Changes to a nanobody that binds a KTSC domain-containing protein

The target is a KTSC domain-containing protein from Terrilactibacillus, and the sequence shown may be one domain of it.

Target sequence: MVMNYTTFNRALSELTSFDTIGYDRKTMQLKVLFFDGSTKIFTEVAEKIIYEFLLTDDKENYYQTTLRQFPTL

The binder is a nanobody, a single antibody domain that reaches its target through three loops, CDR1, CDR2 and CDR3. Its residues are numbered sequentially along the chain, not by an antibody scheme.

Starting nanobody sequence: QVQLVESGGGSVQAGGSLRLSCAASGSISSNYVAGWFRQAPGKEREGVAALVIPFGLTYYANSVKGRFTVSLDNAKNTVYLQMNSLKPEDTALYYCAAADGFIFNLLDEEEYDYWGQGTQVTVSA

Computed backbone of the complex, before any changes:
Amino acid sequence: MVMNYTTFNRALSELTSFDTIGYDRKTMQLKVLFFDGSTKIFTEVAEKIIYEFLLTDDKENYYQTTLRQFPTL
Amino acid sequence: QVQLVESGGGSVQAGGSLRLSCAASGSISSNYVAGWFRQAPGKEREGVAALVIPFGLTYYANSVKGRFTVSLDNAKNTVYLQMNSLKPEDTALYYCAAADGFIFNLLDEEEYDYWGQGTQVTVSA
Repeated sequence: MVMNYTTFNRALSELTSFDTIGYDRKTMQLKVLFFDGSTKIFTEVAEKIIYEFLLTDDKENYYQTTLRQFPTL
Repeated sequence: QVQLVESGGGSVQAGGSLRLSCAASGSISSNYVAGWFRQAPGKEREGVAALVIPFGLTYYANSVKGRFTVSLDNAKNTVYLQMNSLKPEDTALYYCAAADGFIFNLLDEEEYDYWGQGTQVTVSA
């Protein structure tokens, strides 16, 4: 299955280590593309969590406090 | 396939209220995102409000935040846009839209698959 990606406006999002994510709702996998060229896949990430991340005014905080808690491959 | 029909448009004085309805003739079910868009004369169409139906999550353009509320009546298969404290700059043709599945950008018209034909809202000073 092809994973869909989005890129945030870095200045508006205030993200410090990435600006691009992919999500596959069927596998519940969130892929993060870091500026240093590394990637990480978080698993068990329910679709509601992704929407909450998309809607928050503080994406860096949400990443550090919530998204990073999910299991990784 | 989903067909969308907007209604409830009309003329109102500034400060007034209107409620728009978007009736769906198919399953606008727990898997859809619903959106409201508007196009004022001479301007590009812009996103106004979105409802992520499965989770009850809402998102609004800054220009309408606090004045407009989007909601769903599951029994009637109908999405509403409650518009309060209307201003002349809210005058536009209002469209209902729906996306079948996950979308990243809730106010981006290119993310939406199904569209109504629009209902006119005119707000006089």

Structures and binding outcomes alike are computed here; none of them has been measured.

The site on the target combines a helical face, running from E47 to L55, with strand residues N4, Y5, T6, I21, G22 and Y23 and the loop residue R25. It is largely greasy and aromatic, with charge at R25, E47, K48 and E52. In the starting model, CDR2 of the binder lies on the helices: V52 and F55 pack on the target's Y51, F55 also covers E47 and K48, L57 reaches Y51 and L55, and Y59 rests on L55. From CDR3, F102 packs on Y23, E47, I50, Y51 and L54, while F104 sits among N4, Y5, T6, I21, Y23 and L54. The backbone of I103 hydrogen-bonds to Y51, and L106 packs on Y51 and L55. Each trial below is made on the best design so far, called the running best.

Trial 1 makes the mutation F102→W, in CDR3. The binder bearing F102→W is predicted to engage the target much less tightly than the running best does, so the starting design stays. The original phenylalanine packs between the strand residue Y23 and the helix residues E47, I50, Y51 and L54. The model finds no reliable placement for the mutant, so there are no new contacts to compare. Tryptophan is also aromatic but larger, and it may simply be too big for this spot.

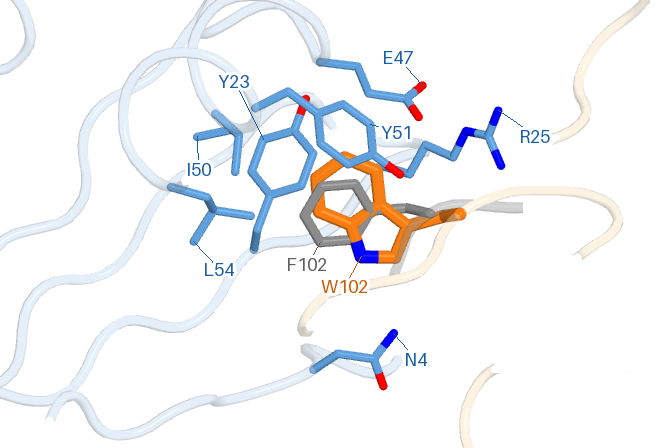
Close-up of F102→W, with the old side chain gray, the new one orange and the target's residues blue, among them Y23, E47, I50, Y51 and L54. The close-ups each come from a single predicted structure, whose polar contacts are dashed; some don't hold up in repeat predictions, and the text doesn't count them.

Trial 2 pairs Y59→L in CDR2 with F104→L in CDR3. Together the two changes are predicted to hurt binding, and the running best is unchanged. L59 still packs on the target's L55, as Y59 did. L104 keeps N4, Y5 and T6 but loses I21, Y23 and L54. The neighboring N105 gains a hydrogen bond to T6, while F102 lets go of L54 and L106 of L55. The smaller, non-aromatic side chain at 104 probably fills its pocket less well, though the pair cannot show how much each mutation costs.

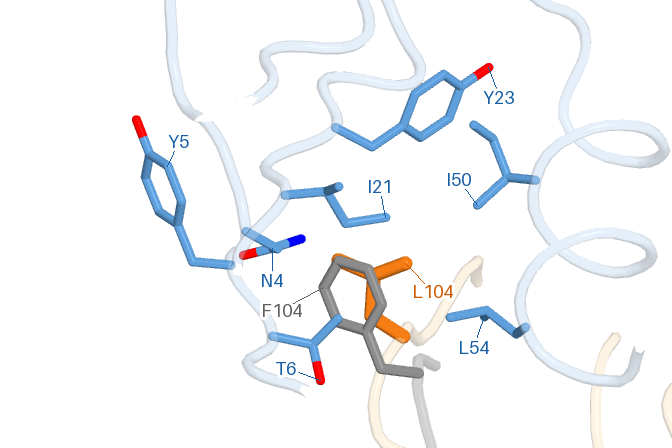
Close-up of F104→L, with target residues including N4, Y5, T6, I21, Y23 and L54.

Trial 3 makes the mutation F104→S. Its binding outlook is strongly negative in the prediction, and the running best stands. F104 packs on six target residues, N4, Y5, T6, I21, Y23 and L54, and no trustworthy position emerges for the serine version. Serine is small and polar, so it likely cannot replace the greasy contact that an aromatic ring makes here.

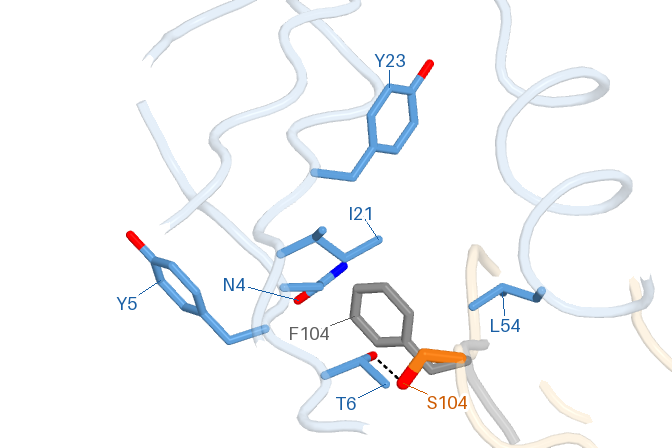
Close-up of F104→S, with target residues N4, Y5, T6, I21, Y23 and L54.

Trial 4 makes the mutation F55→Y, in CDR2. Compared with the running best, F55→Y is predicted to enhance affinity for the target, and the design carrying Y55 becomes the new running best. The old phenylalanine packs on E47, K48 and Y51 of the target's helices. Tyrosine keeps all three contacts and adds a hydrogen bond to E47. The likely reason is that its hydroxyl gives the charged E47 a polar partner without giving up the ring.

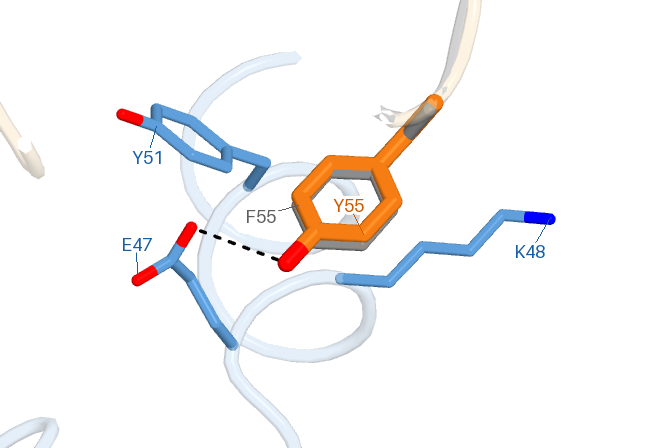
Close-up of F55→Y, with target residues E47, K48 and Y51.

Trial 5 returns to position 104 with F104→D. The binder bearing this mutation is predicted to engage the target far less tightly than the running best does, and it is dropped. The phenylalanine's place is among N4, Y5, T6, I21, Y23 and L54, and the model gives no dependable arrangement with aspartate there. A negative charge is probably poorly suited to a pocket lined with so many greasy and aromatic groups.

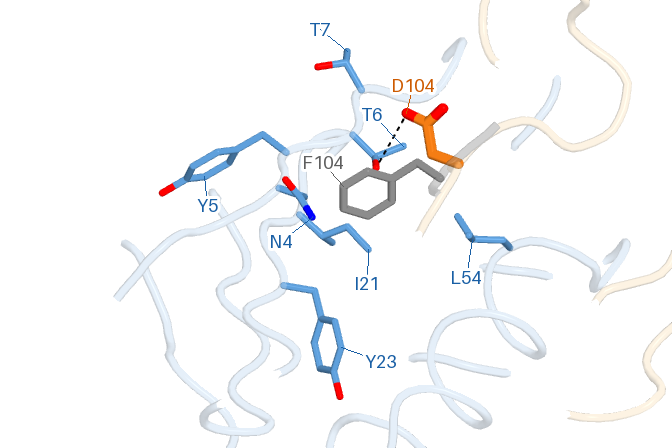
Close-up of F104→D, with target residues including N4, Y5, T6, I21, Y23 and L54.

Trial 6 makes the mutation F104→V. The change is predicted to hurt binding badly, and the running best is kept. Valine is greasy, like the phenylalanine it replaces, but much smaller and without a ring. Again the complex is not modelled with enough certainty to read contacts from it. The inference is that being hydrophobic is not sufficient at 104, and that the side chain also needs size.

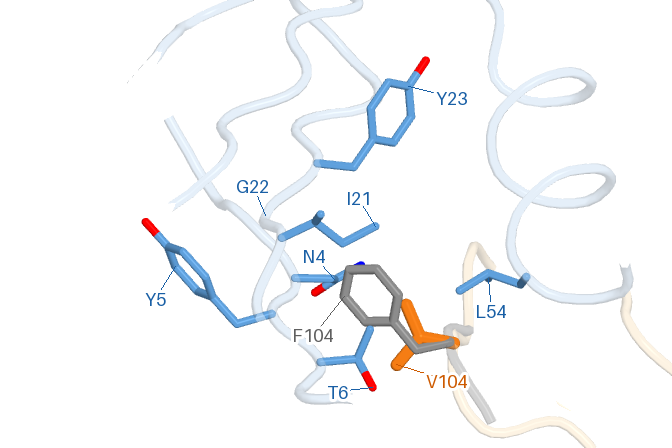
Close-up of F104→V, with target residues including N4, Y5, T6, I21, Y23 and L54.

Trial 7 combines V52→Y with Y55→F, both in CDR2. The binding outlook for the pair is strongly negative in the prediction, so V52 and Y55 remain. V52 packs on the target's Y51, and Y55 covers E47, K48 and Y51 while hydrogen-bonding to E47. Y55→F undoes the mutation adopted in trial 4 and removes the hydroxyl behind that bond. The larger tyrosine at 52 may also crowd the helix, but the model gives no reliable contacts and the two effects cannot be separated.

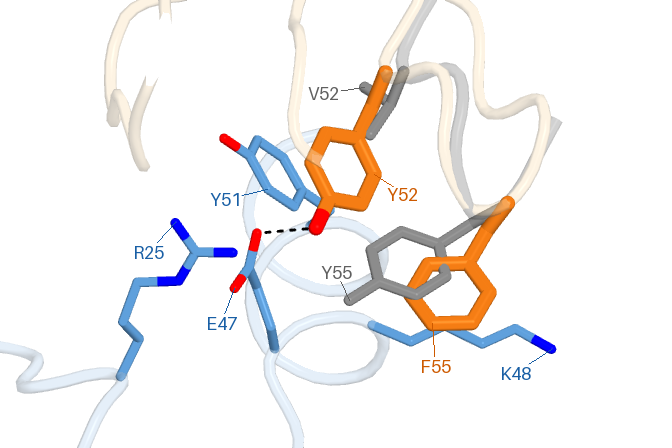
Close-up of V52→Y and Y55→F, with target residues R25, E47, K48 and Y51.

Trial 8 combines Y55→R with T58→F, again in CDR2. Compared with the running best, the double mutant is predicted to have greatly reduced affinity for the target, and it is not adopted. Y55 makes the contacts just described, whereas T58 only grazes the target's L55. No settled placement is found for the mutant. Arginine lacks the tyrosine's ring and brings a positive charge near K48, which may count against it even with E47 close by; the share due to T58→F is unknown.

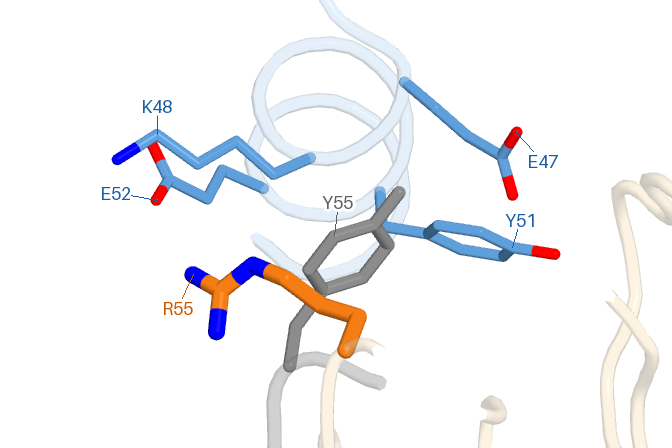
Close-up of Y55→R, with target residues E47, K48, Y51 and E52.

Trial 9 makes the mutation Y55→L. The binder bearing Y55→L is predicted to engage the target less tightly than the running best does, and Y55 stays. Leucine still packs on K48 and Y51 but loses both the packing on E47 and the hydrogen bond to it. Elsewhere, the backbone of F102 gains a hydrogen bond to N4, while F102 loses L54 and L106 loses L55. The loss of the polar partner for E47 is a reasonable explanation.

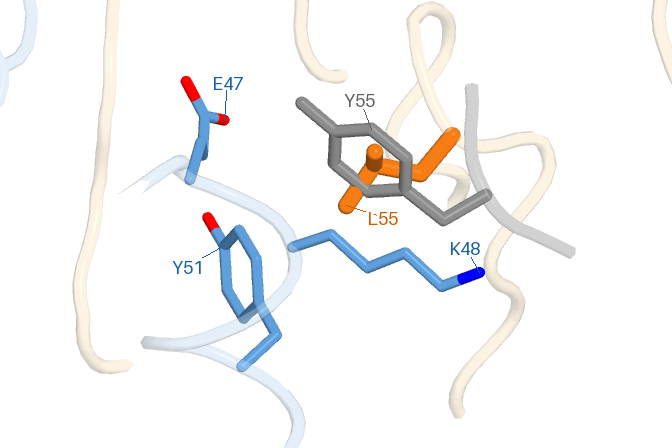
Close-up of Y55→L, with target residues E47, K48 and Y51.

Trial 10 makes the mutation L57→D, in CDR2. The change is predicted to hurt binding severely, and the running best is unchanged. In this design L57 packs on the target's L55, a contact between two greasy side chains. The mutant's position is too uncertain to describe. Aspartate is charged and smaller, so it probably makes a poor partner for L55.

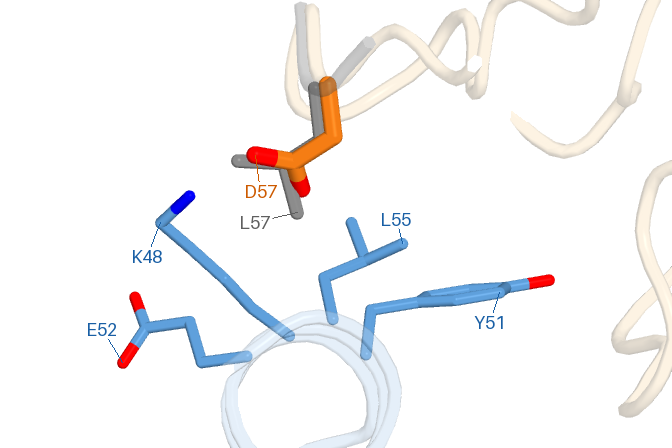
Close-up of L57→D, with target residues K48, Y51, E52 and L55.

Trial 11 tries L57→P at the same position. Its predicted binding outlook is strongly negative, and L57 is retained. Proline is nonpolar, so lost greasiness is not the whole story. It is also smaller than leucine and restricts the backbone, which may disturb the loop that presents the side chain to L55. With no reliable model of the mutant, that remains a guess.

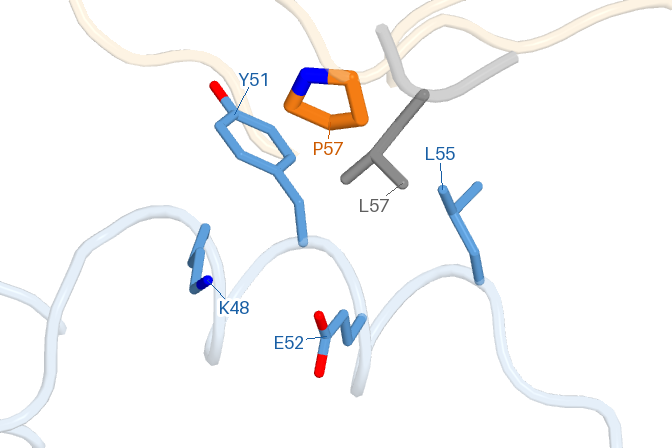
Close-up of L57→P, with target residues K48, Y51, E52 and L55.

Trial 12 moves to CDR1 with N31→F. Compared with the running best, N31→F is predicted to reduce affinity for the target sharply, and N31 stays. The asparagine hydrogen-bonds to the target's R25; the phenylalanine has no lasting contact of its own. The adjacent Y32 does pick up R25 and E47, including a hydrogen bond to E47, but F102 loses L54 and L106 loses L55. A nonpolar ring probably cannot replace asparagine as a partner for the charged R25.

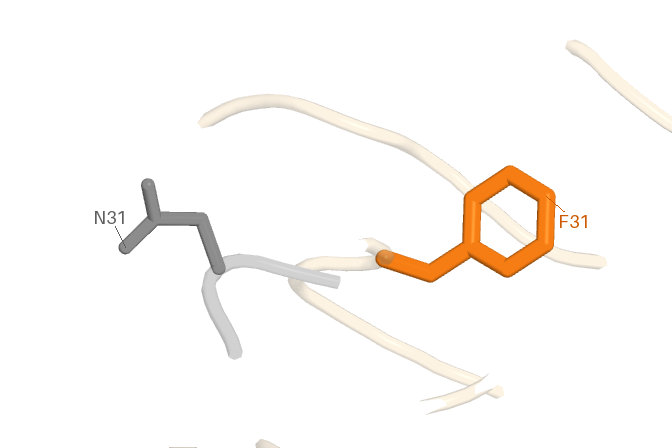
Close-up of N31→F, with the old binder laid onto the new pose and no target residue close enough to be drawn.

Trial 13 makes the mutation D100→E, in CDR3. The binder bearing D100→E is predicted to engage the target more tightly than the running best does, and it becomes the new running best. Neither the aspartate nor the glutamate has a steady contact with the target. The two carry the same charge and differ by a slight extension of the side chain, and the contacts do not explain the gain.

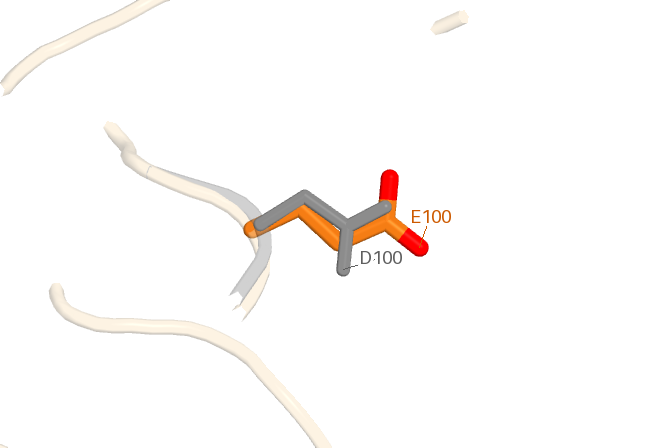
Close-up of D100→E, with no target residue close enough to be drawn.

Trial 14 makes the mutation F104→I. The change is predicted to hurt binding badly, and F104 remains. In the current design F104 also touches G22, alongside N4, Y5, T6, I21, Y23 and L54. Isoleucine keeps N4, Y5, T6 and L54 but loses I21, G22 and Y23. N105 gains a hydrogen bond to T6, while F102 loses L54 and L106 loses L55. The smaller, ringless side chain likely leaves part of the strand surface uncovered.

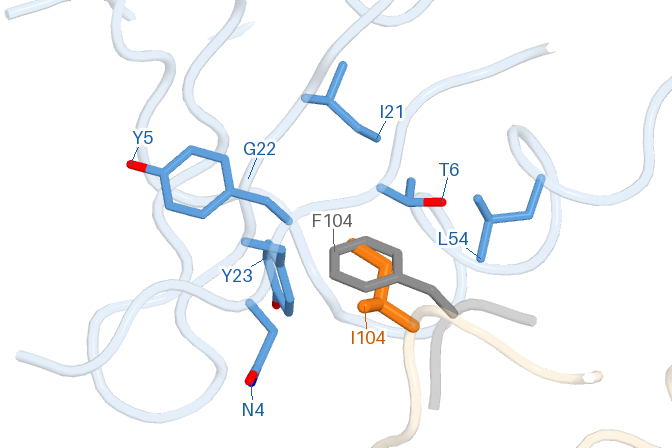
Close-up of F104→I, with target residues N4, Y5, T6, I21, G22, Y23 and L54.

Trial 15 combines N31→D in CDR1 with F104→W in CDR3. The predicted binding outlook for the pair is positive, and the design with D31 and W104 becomes the new running best. D31 replaces the hydrogen bond to R25 with a salt bridge, but its negative charge also lies near the target's E47. W104 keeps every contact of F104 and adds I50, while F102 gives up Y23. The larger aromatic surface at 104 is a plausible source of the gain, though the pair does not isolate it.

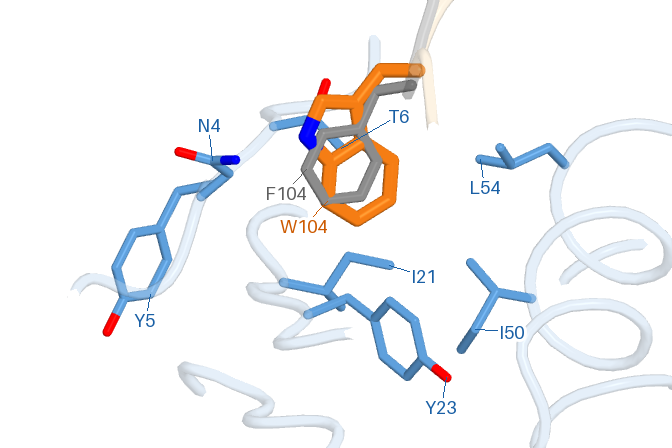
Close-up of F104→W, with target residues including N4, Y5, T6, I21, Y23, I50 and L54.

Trial 16 makes the mutation V52→W. Compared with the running best, V52→W is predicted to reduce affinity for the target greatly, so V52 is kept. The tryptophan gains contacts, packing on E47 and K48 as well as Y51. Y55, however, loses its hydrogen bond to E47 and its packing on E47 and Y51. The bulky newcomer seems to displace a better-suited neighbor.

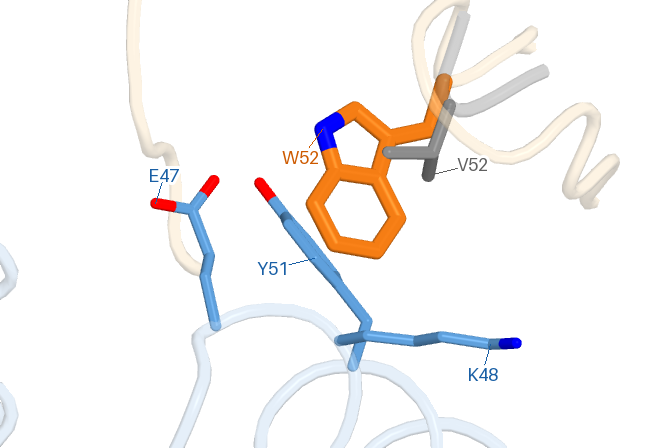
Close-up of V52→W, with target residues E47, K48 and Y51.

Trial 17 repeats L57→D, now in a binder that carries E100, D31 and W104. The mutant is predicted to engage the target less tightly than the running best does, and L57 remains. Here L57 packs on K48 and L55. D57 still packs on L55 and forms a salt bridge with K48, yet the result is a loss. The new charge pairing apparently does not make up for the leucine's greasy surface.

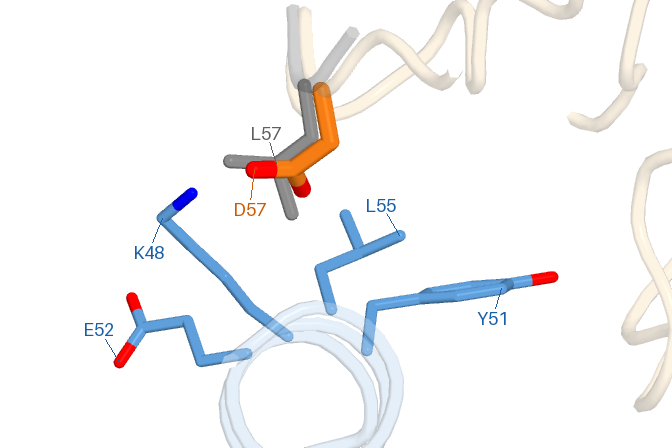
Close-up of L57→D in the later design, with target residues K48, Y51, E52 and L55.

Trial 18 combines V33→W in CDR1 with F102→I in CDR3. Together they are predicted to hurt binding severely, and neither is adopted. V33 only brushes the target's Y51, while F102 packs on R25, E47, I50 and Y51. The mutant has no reliable modelled placement. Isoleucine lacks the ring that F102 lays against these residues, which may matter, but the added bulk at 33 could be to blame as well.

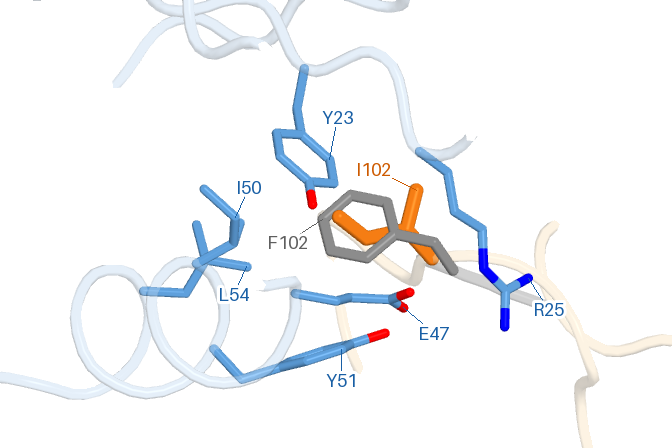
Close-up of F102→I, with target residues including R25, E47, I50 and Y51.

Trial 19 combines D31→N in CDR1, Y59→T in CDR2 and N105→R in CDR3. The binding outlook for the three together is predicted to be positive, and the triple mutant becomes the new running best. N31 returns to a hydrogen bond with R25, giving up the salt bridge but also the like charge near E47, which may help. T59 still packs on L55, and R105, like N105 before it, only skims T6. The contacts do not show which mutation matters most.

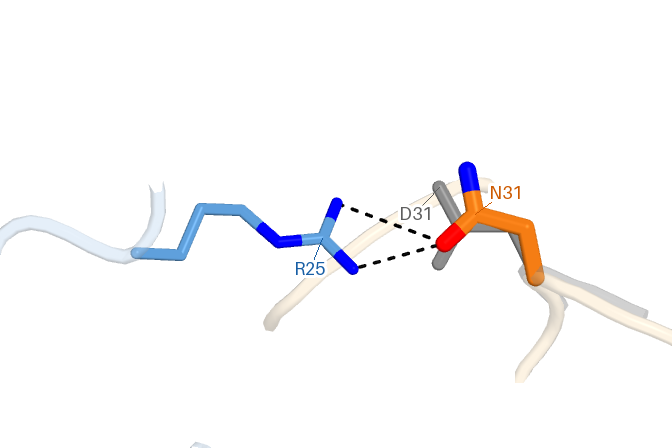
Close-up of D31→N, with the target residue R25.

That triple mutant is the best design overall, and it is predicted to bind far more tightly than the starting nanobody. It differs from the start by F55→Y, Y59→T, D100→E, F104→W and N105→R.

Final nanobody sequence: QVQLVESGGGSVQAGGSLRLSCAASGSISSNYVAGWFRQAPGKEREGVAALVIPYGLTTYANSVKGRFTVSLDNAKNTVYLQMNSLKPEDTALYYCAAAEGFIWRLLDEEEYDYWGQGTQVTVSA

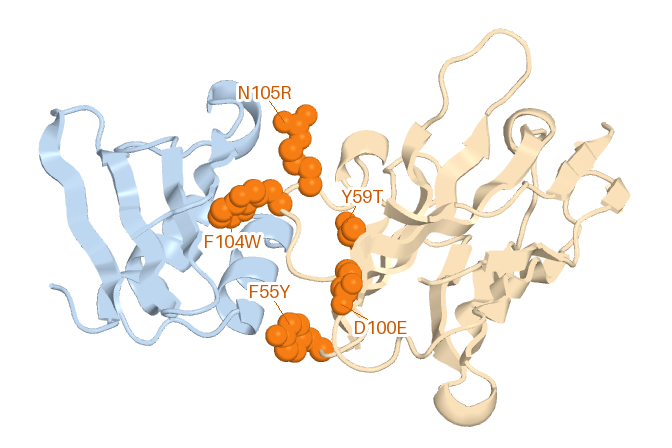
The whole final complex, with the target pale blue, the binder pale orange and the side chains that differ from the start as orange spheres.

For this target, the predictions favor a binder that lays aromatic and greasy side chains over the helices and strands and places polar groups only where a charged residue can meet them. Position 104 carries much of the interface and calls for a large aromatic. Serine, aspartate, valine and isoleucine all lose there, as does leucine alongside Y59→L, while tryptophan appears in a winning pair. Position 102 seems to want phenylalanine itself: tryptophan fails alone, and isoleucine fails together with V33→W.

On CDR2, position 55 favors tyrosine, whose ring covers E47, K48 and Y51 while it hydrogen-bonds to E47. Position 57 favors leucine over aspartate or proline, even when aspartate can pair with K48. Position 52 is best left as a small valine against Y51, since tryptophan there disturbs Y55, and tyrosine also loses, though in a pair. Threonine at 59 is acceptable in the final combination, but its own effect is unknown.

At position 31, a polar partner for R25 is favored over phenylalanine. Asparagine and aspartate both occur in improved designs, so the choice between them is less certain. The gain from glutamate at 100 is predicted without a visible contact to account for it, and arginine at 105 is untested alone. What to avoid is clearer: small or charged side chains in the pocket around 104, a charge in place of L57, and extra bulk at 52 that pushes aside a neighbor already well placed.